How does a protein grip a surface covered in charge? This site on the CysS/YqeB C-terminal domain-containing protein of Akkermansia massiliensis mixes arginines, a lysine and aspartates with a tryptophan. Charged groups are comfortable in water, so a binder that covers them has to offer something in return.

Target: MRNSAQPPPEPGIFQPAWDSLNDDLNTPEALGHVFSAIRKADVPSLTPEEARRMRNAFHFILAAFGILLPEEEQAEAPEDVRTLAEQRWQARQNRDWAEADRLRAEVTALGWTIKDRKDGYDLARN

The starting binder is a nanobody: QVKLQESGGGLVQPGGSLRLSCASSVPVFSLDRIGWYRQAPGKQRELVAGITDKGSTHYADSVKGRFTISRDDAKNTVFLQMNSLTTEDTAVYYCNAELYIDDELEEYWGQGTQVTVSS

The two are predicted to dock like this:
Amino acid sequence: MRNSAQPPPEPGIFQPAWDSLNDDLNTPEALGHVFSAIRKADVPSLTPEEARRMRNAFHFILAAFGILLPEEEQAEAPEDVRTLAEQRWQARQNRDWAEADRLRAEVTALGWTIKDRKDGYDLARN
Amino acid sequence: QVKLQESGGGLVQPGGSLRLSCASSVPVFSLDRIGWYRQAPGKQRELVAGITDKGSTHYADSVKGRFTISRDDAKNTVFLQMNSLTTEDTAVYYCNAELYIDDELEEYWGQGTQVTVSS
Repeated sequence: MRNSAQPPPEPGIFQPAWDSLNDDLNTPEALGHVFSAIRKADVPSLTPEEARRMRNAFHFILAAFGILLPEEEQAEAPEDVRTLAEQRWQARQNRDWAEADRLRAEVTALGWTIKDRKDGYDLARN
Repeated sequence: QVKLQESGGGLVQPGGSLRLSCASSVPVFSLDRIGWYRQAPGKQRELVAGITDKGSTHYADSVKGRFTISRDDAKNTVFLQMNSLTTEDTAVYYCNAELYIDDELEEYWGQGTQVTVSS
């Protein structure tokens, strides 16, 4: 059993969901625990303080799910990398293959990889 | 998996010519772009020439008018005819192909063939 004295914020009745996320990022199990905890709570009889604590724990778990969304798909490259990548994409559309290759090399040297798609591109860390 | 094999490199005198070949394990017309890069010792790899699936060609400024890229779909081979060679053309020449798989661009590289231009 995990100690409820874990660092703030506190998962509260959502501790099993929190444990599932910490155990191999098991998101389906974590969602199951969230719903189970809600069903076990006697929401109409909660004091205002208890309701506030439950609401905060719920938002904490939802934020953890948001953090676990595919971060590679949402990684944001620095502004200079994004500018070079866009210039490189435009060079390819203008069939300036030599300039596109030069710009790709600069992006790679800054620690990012361009992954081309038919209608655009994505940036990923090396 | 696309496999590329270069051939035709060697030693040649300044002003001479060489013809490089790049054999592809898949039909060349099925590739989105195929071409040549080169890398001299201590320098970054640079584009030399390429040809698209629609037959459009492109060249680095340093080789325009001296090099000609072509493809032979029946032989699944892309050629680079190199004329008026100078010592600055000395490099390892690599075949490179691009192919979209599931809307993502994949790149394939050969092992390279050495071209040496020396007196």

Numbering runs sequentially along each chain, with no antibody scheme. All the structures and binding effects here come from computation, and none from measurement.

The target presents Arg92, Trp97, Ala98, Asp101 and Arg104 on helices, Asp116 and Arg117 on a strand, and Arg95 and Lys118 in loops. The nanobody meets them with its framework and its three binding loops, CDR1, CDR2 and CDR3. Each step mutates the running best and is compared with it.

### Step 1: Position 33

Q: What happens on mutating arginine 33 to methionine in CDR1?

A: The mutation is computed to be unfavorable and is dropped. The binder's Arg33 packs against the target's Trp97 but also lies near the target's Arg92, a like charge. Methionine would remove that repulsion, yet the variant has no reliable docked structure. Arginine's flat, positive tip can stack on aromatic rings, which may be worth the electrostatic cost.

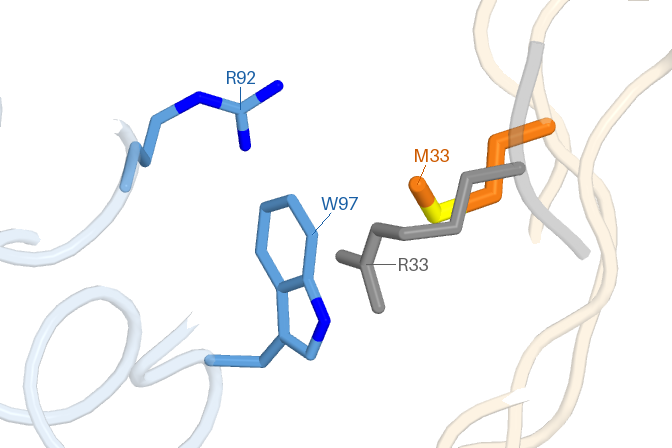
Arginine 33 to methionine beside the target's Arg92 and Trp97, with the old side chain gray, the new one orange and target residues blue. Here and below, any dashes link polar atoms that lie close in one sampled model; the description keeps to bonds found in a majority of the models.

### Step 2: Position 104

Q: How does glutamate 104 to histidine fare in CDR3?

A: The modelled interface improves, and His104 joins the running best. The binder's Glu104 only grazes the target's Asp116, whereas histidine packs against the target's Arg117. The likely benefit is twofold: an acid leaves the neighborhood of another acid, and a flat ring arrives to lie against arginine.

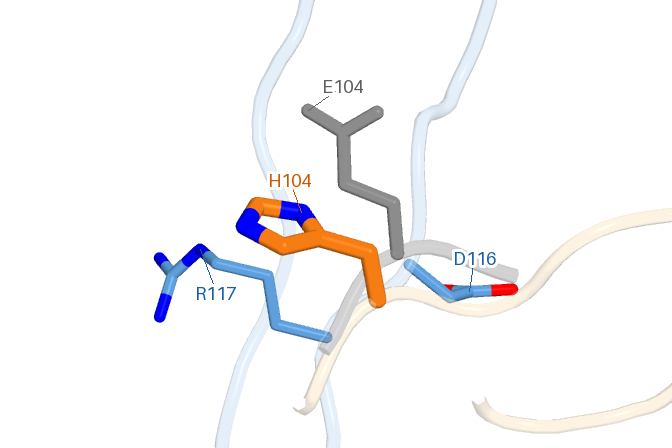
Glutamate 104 to histidine, with the target's Asp116 and Arg117.

### Step 3: Position 99

Q: What does leucine 99 to isoleucine do in CDR3?

A: It is computed to be unfavorable, so Leu99 stays. Neither side chain keeps a steady hold on the target, and the contacts do not explain the result. Isoleucine branches closer to the backbone, which might affect how the loop sits.

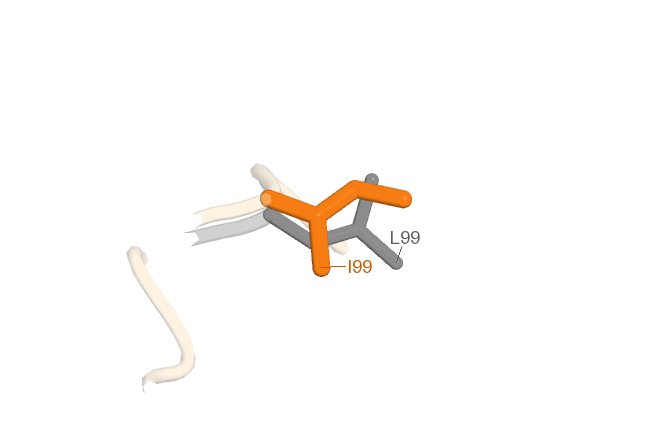
Leucine 99 to isoleucine, with no target residue near enough to draw.

### Step 4: Position 54

Q: What follows from lysine 54 to aspartate in CDR2?

A: This charge reversal is computed to be favorable and is carried forward. The binder's Lys54 has no lasting partner, but Asp54 forms a salt bridge with the target's Arg95. The binder's nearby Thr52 also comes to pack against the target's Trp97. Pairing opposite charges plausibly draws this part of the loop into place.

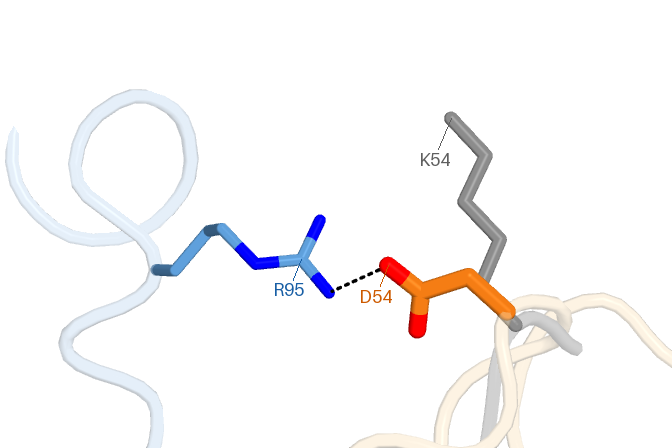
Lysine 54 to aspartate, with the target's Arg95.

### Step 5: Positions 56 and 58

Q: How does CDR2 take serine 56 to aspartate together with histidine 58 to tyrosine?

A: The modelled interface deteriorates, and neither mutation is kept. Asp56 merely brushes the target's Arg95, as serine does, so the added charge finds no salt bridge. Tyr58 packs on the target's Trp97 like the histidine before it, but the binder's framework Leu47 loses its contact with that ring. Either mutation could be responsible.

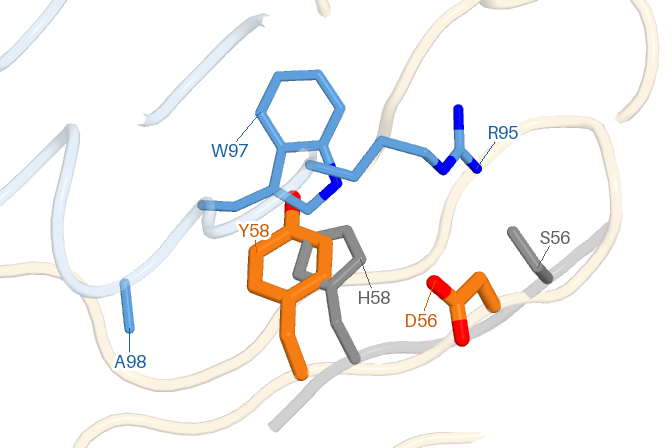
Serine 56 to aspartate and histidine 58 to tyrosine, with the target's Arg95, Trp97 and Ala98.

### Step 6: Position 105

Q: What is the effect of leucine 105 to phenylalanine in CDR3?

A: It is computed to be strongly unfavorable, and leucine remains. The binder's Leu105 packs against the target's Asp116, and their backbones share a hydrogen bond, as neighboring strands do in a sheet. With phenylalanine, the binder's placement becomes uncertain. A rigid ring may fit poorly where the backbones come so close.

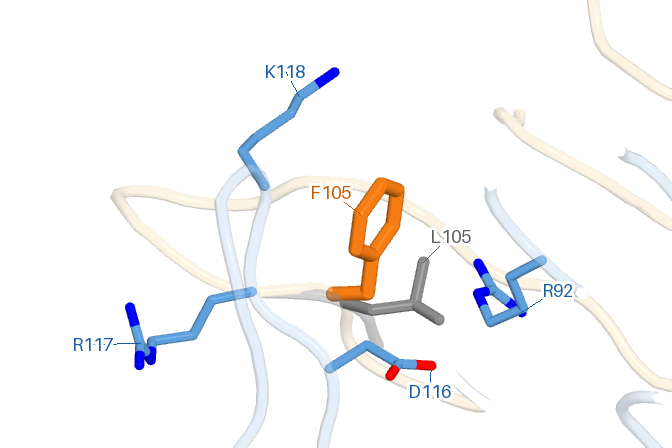
Leucine 105 to phenylalanine, with the target's Arg92, Asp116, Arg117 and Lys118.

### Step 7: Positions 58 and 105

Q: What about histidine 58 to methionine along with leucine 105 to methionine?

A: The modelled interface deteriorates sharply, and the pair is discarded. The binder's His58 rests on the target's Trp97, and its Leu105 on the target's Asp116. With flexible methionines in place of that ring and that branched side chain, no dependable complex emerges. Shape may matter at both positions, though their effects cannot be separated.

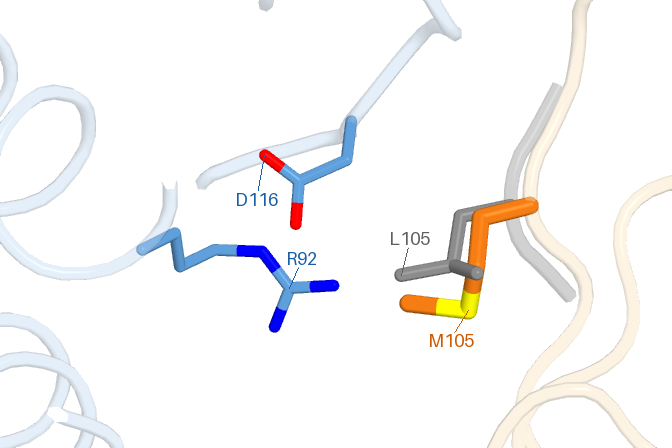
Leucine 105 to methionine, overlaid on the earlier design's pose, with the target's Arg92 and Asp116.

### Step 8: Positions 33 and 105

Q: How do arginine 33 to asparagine and leucine 105 to serine perform together?

A: They are computed to be highly unfavorable, leaving the running best unchanged. Both replacements are small and polar, and probably offer less surface to pack against the target's Trp97 and Asp116, respectively. The variant has no trustworthy binding position, and the loss cannot be assigned to either mutation alone.

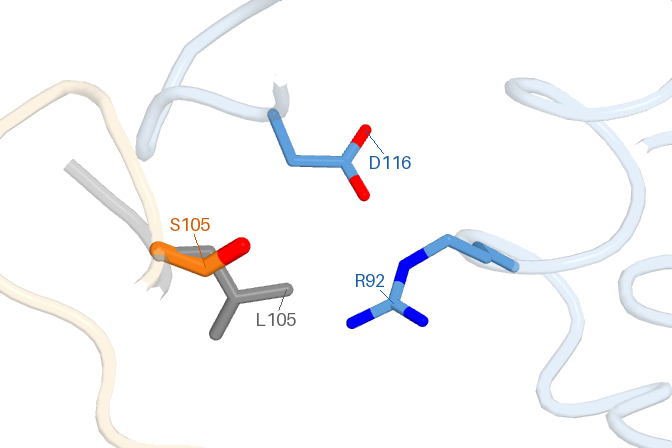
Leucine 105 to serine, placed on the earlier design's pose, with the target's Arg92 and Asp116.

### Step 9: Positions 33 and 105

Q: And arginine 33 to alanine with leucine 105 to glutamate?

A: The modelled interface deteriorates greatly, so both are dropped. Alanine removes most of the side chain that covers the target's Trp97, while glutamate would put an acid beside the target's Asp116. Either could help explain why the binder's docking is unresolved.

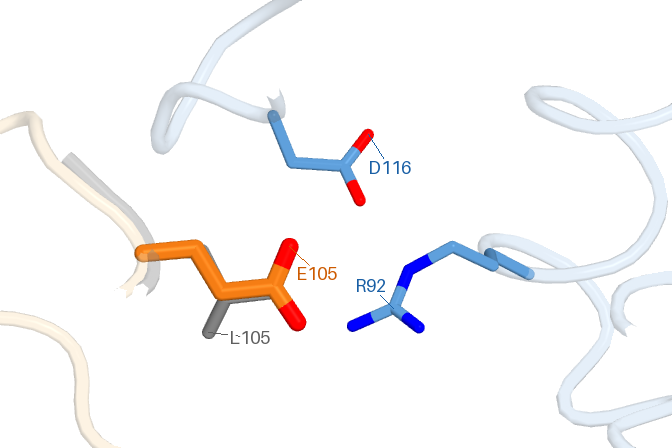
Leucine 105 to glutamate, overlaid on the earlier design's pose, with the target's Arg92 and Asp116.

### Step 10: Position 33

Q: What comes of arginine 33 to glutamate on its own?

A: The reversal is computed to be very unfavorable, and Arg33 stays. On paper, glutamate turns repulsion from the target's Arg92 into attraction, but the model finds no convincing arrangement. Methionine also falls short here, suggesting that arginine's fit against the target's Trp97 counts for more than the nearby like charge. The target's Arg92 also already has an acidic partner in the binder's Glu98.

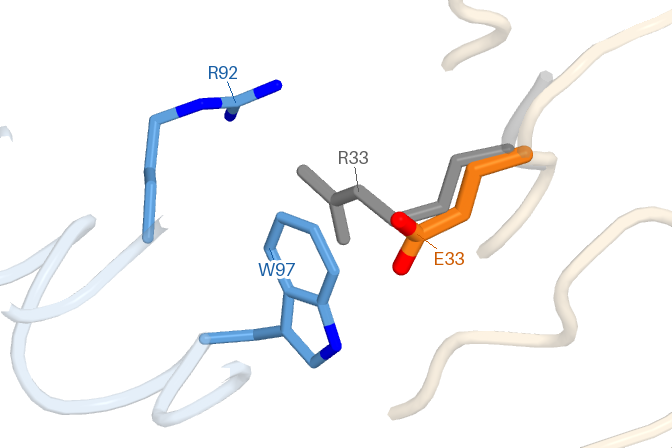
Arginine 33 to glutamate, laid onto the earlier design's pose, with the target's Arg92 and Trp97.

### Step 11: Position 105

Q: How does the interface respond to leucine 105 to lysine?

A: In the model it deteriorates severely, and lysine is not kept. Lys105 packs on the target's Asp116 and forms a salt bridge with it, but the backbone hydrogen bond disappears, and the new charge lies near the target's Arg88 and Arg92.

Elsewhere, the binder's Glu107 loses its salt bridge to the target's Arg104, while the binder's Gln44 gains packing and a hydrogen bond to the backbone of the target's Ala105. These gains apparently cannot cover the losses: a charge has to suit all its neighbors.

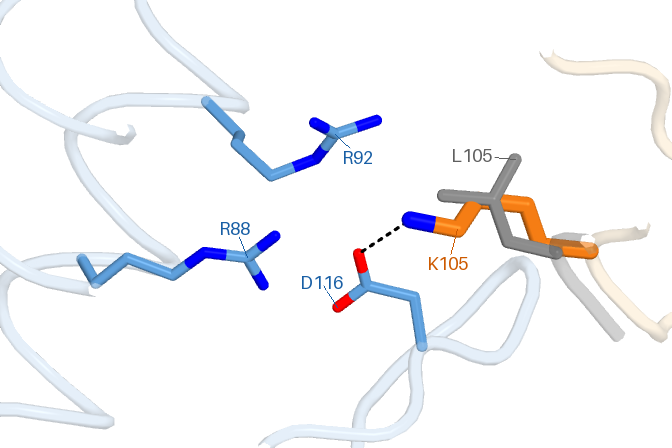
Leucine 105 to lysine, with the target's Arg88, Arg92 and Asp116.

### Step 12: Position 98

Q: What does glutamate 98 to phenylalanine do in CDR3?

A: It is computed to be markedly unfavorable and is set aside. The binder's Glu98 forms a salt bridge with the target's Arg92, which phenylalanine cannot do, and the variant cannot be placed reliably. The acid may also be what makes the binder's Arg33 tolerable so near the target's Arg92.

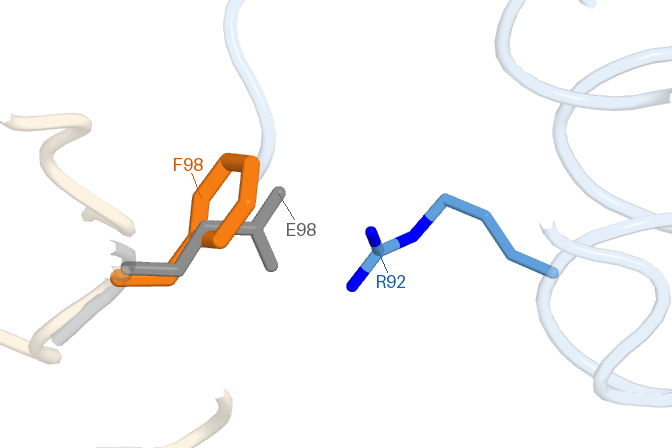
Glutamate 98 to phenylalanine, with the target's Arg92.

### Step 13: Position 105

Q: What results from leucine 105 to histidine?

A: The modelled interface deteriorates by a wide margin, so Leu105 is retained. Leucine's packing and backbone bond with the target's Asp116 give way to an ill-defined complex. Taken with the other replacements, this suggests that a compact, branched, nonpolar side chain best supports the backbone pairing.

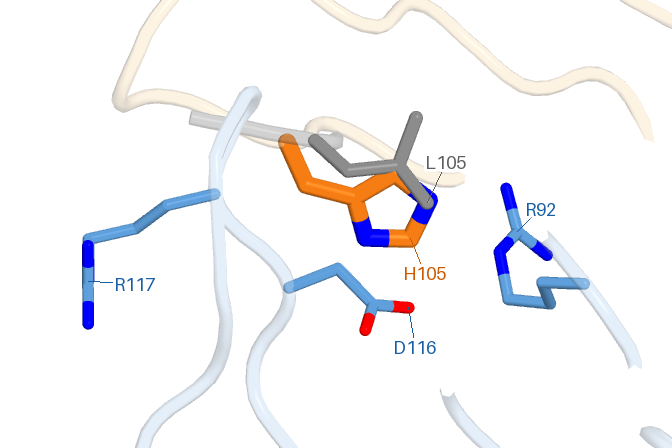
Leucine 105 to histidine, overlaid on the earlier design's pose, with the target's Arg92, Asp116 and Arg117.

### Step 14: Positions 29 and 99

Q: What happens when phenylalanine 29 to serine in CDR1 accompanies leucine 99 to isoleucine in CDR3?

A: The pair is computed to be favorable, and both enter the running best. Neither position touches the target steadily, before or after, so the contacts offer no explanation. An effect on loop shape is possible. Ile99 alone is unfavorable in step 3, which hints at a role for Ser29, but that comparison predates Asp54 and serine is never tested alone.

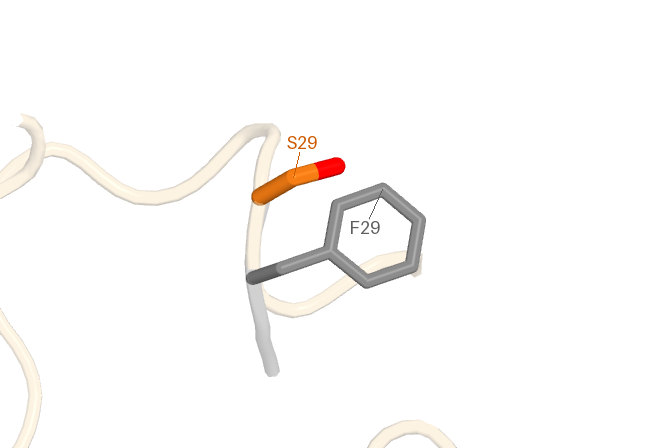
Phenylalanine 29 to serine, with no target residue close enough to show.

### Step 15: Positions 54 and 101

Q: How does aspartate 54 to arginine fare with isoleucine 101 to valine in CDR3?

A: The modelled interface deteriorates substantially, and neither is adopted. The binder's Arg54 finds no steady partner, so the salt bridge to the target's Arg95 is gone, and the binder's Thr52 no longer packs on the target's Trp97. The binder's position 101 makes no stable contact in either form. Suspicion falls on arginine, though this step alone cannot settle it.

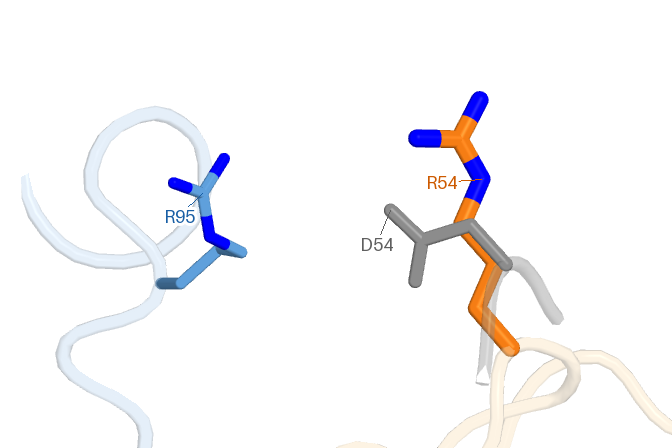
Aspartate 54 to arginine, with the target's Arg95.

### Step 16: Position 54

Q: What does aspartate 54 to arginine do by itself?

A: It is computed to be strongly unfavorable, and Asp54 stays. The salt bridge with the target's Arg95 is lost again, and new packing by the binder's Leu47 on the target's Ala98 and Asp101 does not compensate. Both lysine and arginine rank below aspartate here, consistent with a need for negative charge.

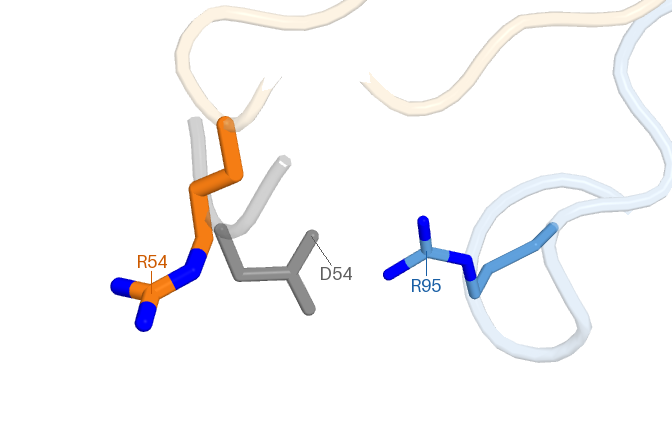
Aspartate 54 to arginine as a single mutation, with the target's Arg95.

### Step 17: Position 101

Q: And isoleucine 101 to valine by itself?

A: The modelled interface is essentially unchanged, and the running best keeps Ile101. Neither side chain engages the target consistently, so trimming one carbon seems to matter little. That points to Arg54 as the source of the loss in step 15.

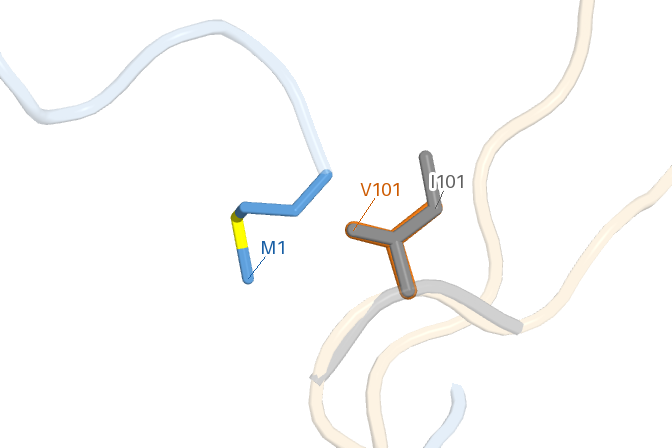
Isoleucine 101 to valine, with the old binder laid onto the new pose and the target's Met1 drawn.

### What this target wants

The best design overall is the one from step 14: QVKLQESGGGLVQPGGSLRLSCASSVPVSSLDRIGWYRQAPGKQRELVAGITDDGSTHYADSVKGRFTISRDDAKNTVFLQMNSLTTEDTAVYYCNAEIYIDDHLEEYWGQGTQVTVSS

It carries phenylalanine 29 to serine, lysine 54 to aspartate, leucine 99 to isoleucine and glutamate 104 to histidine. It is computed to be far more favorable than the start, although confidence in its predicted interface is only moderate.

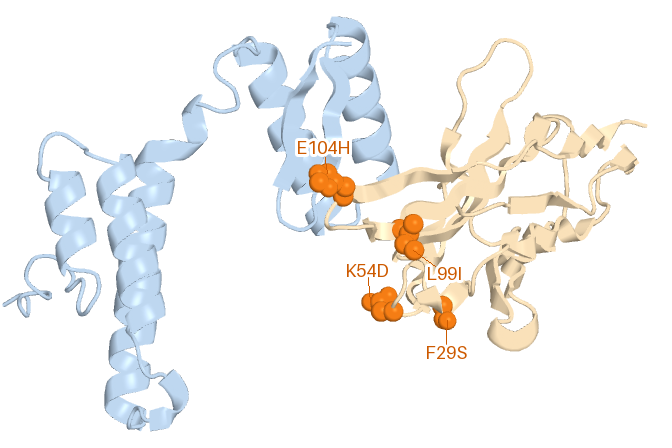
The whole final complex, with the target pale blue, the binder pale orange and side chains that differ from the start as orange spheres.

The predictions favor acids placed where they can pair with target arginines: the binder's Asp54 with Arg95, Glu98 with Arg92 and Glu107 with Arg104. They also favor surrounding the target's Trp97 with the binder's Arg33, Leu47, Thr52 and His58, the last adding a hydrogen bond. The binder's Tyr37 packs on and hydrogen bonds to the target's Asp101, though it is never varied.

Along the target's strand and adjoining loop, the modelled binder pairs backbones, its Leu105 with Asp116 and its Asp103 with Lys118. Its Tyr100 and His104 rings lie against the target's Arg117. Ser29 and Ile99 help as a pair, for reasons that remain unclear.

In the binder, the predictions argue against positive charge at 54, giving up the acid at 98 and replacing Arg33 just to relieve a like charge. They argue most consistently for leucine at 105, where every variant carrying an aromatic, polar, charged or more flexible substitute fares far worse.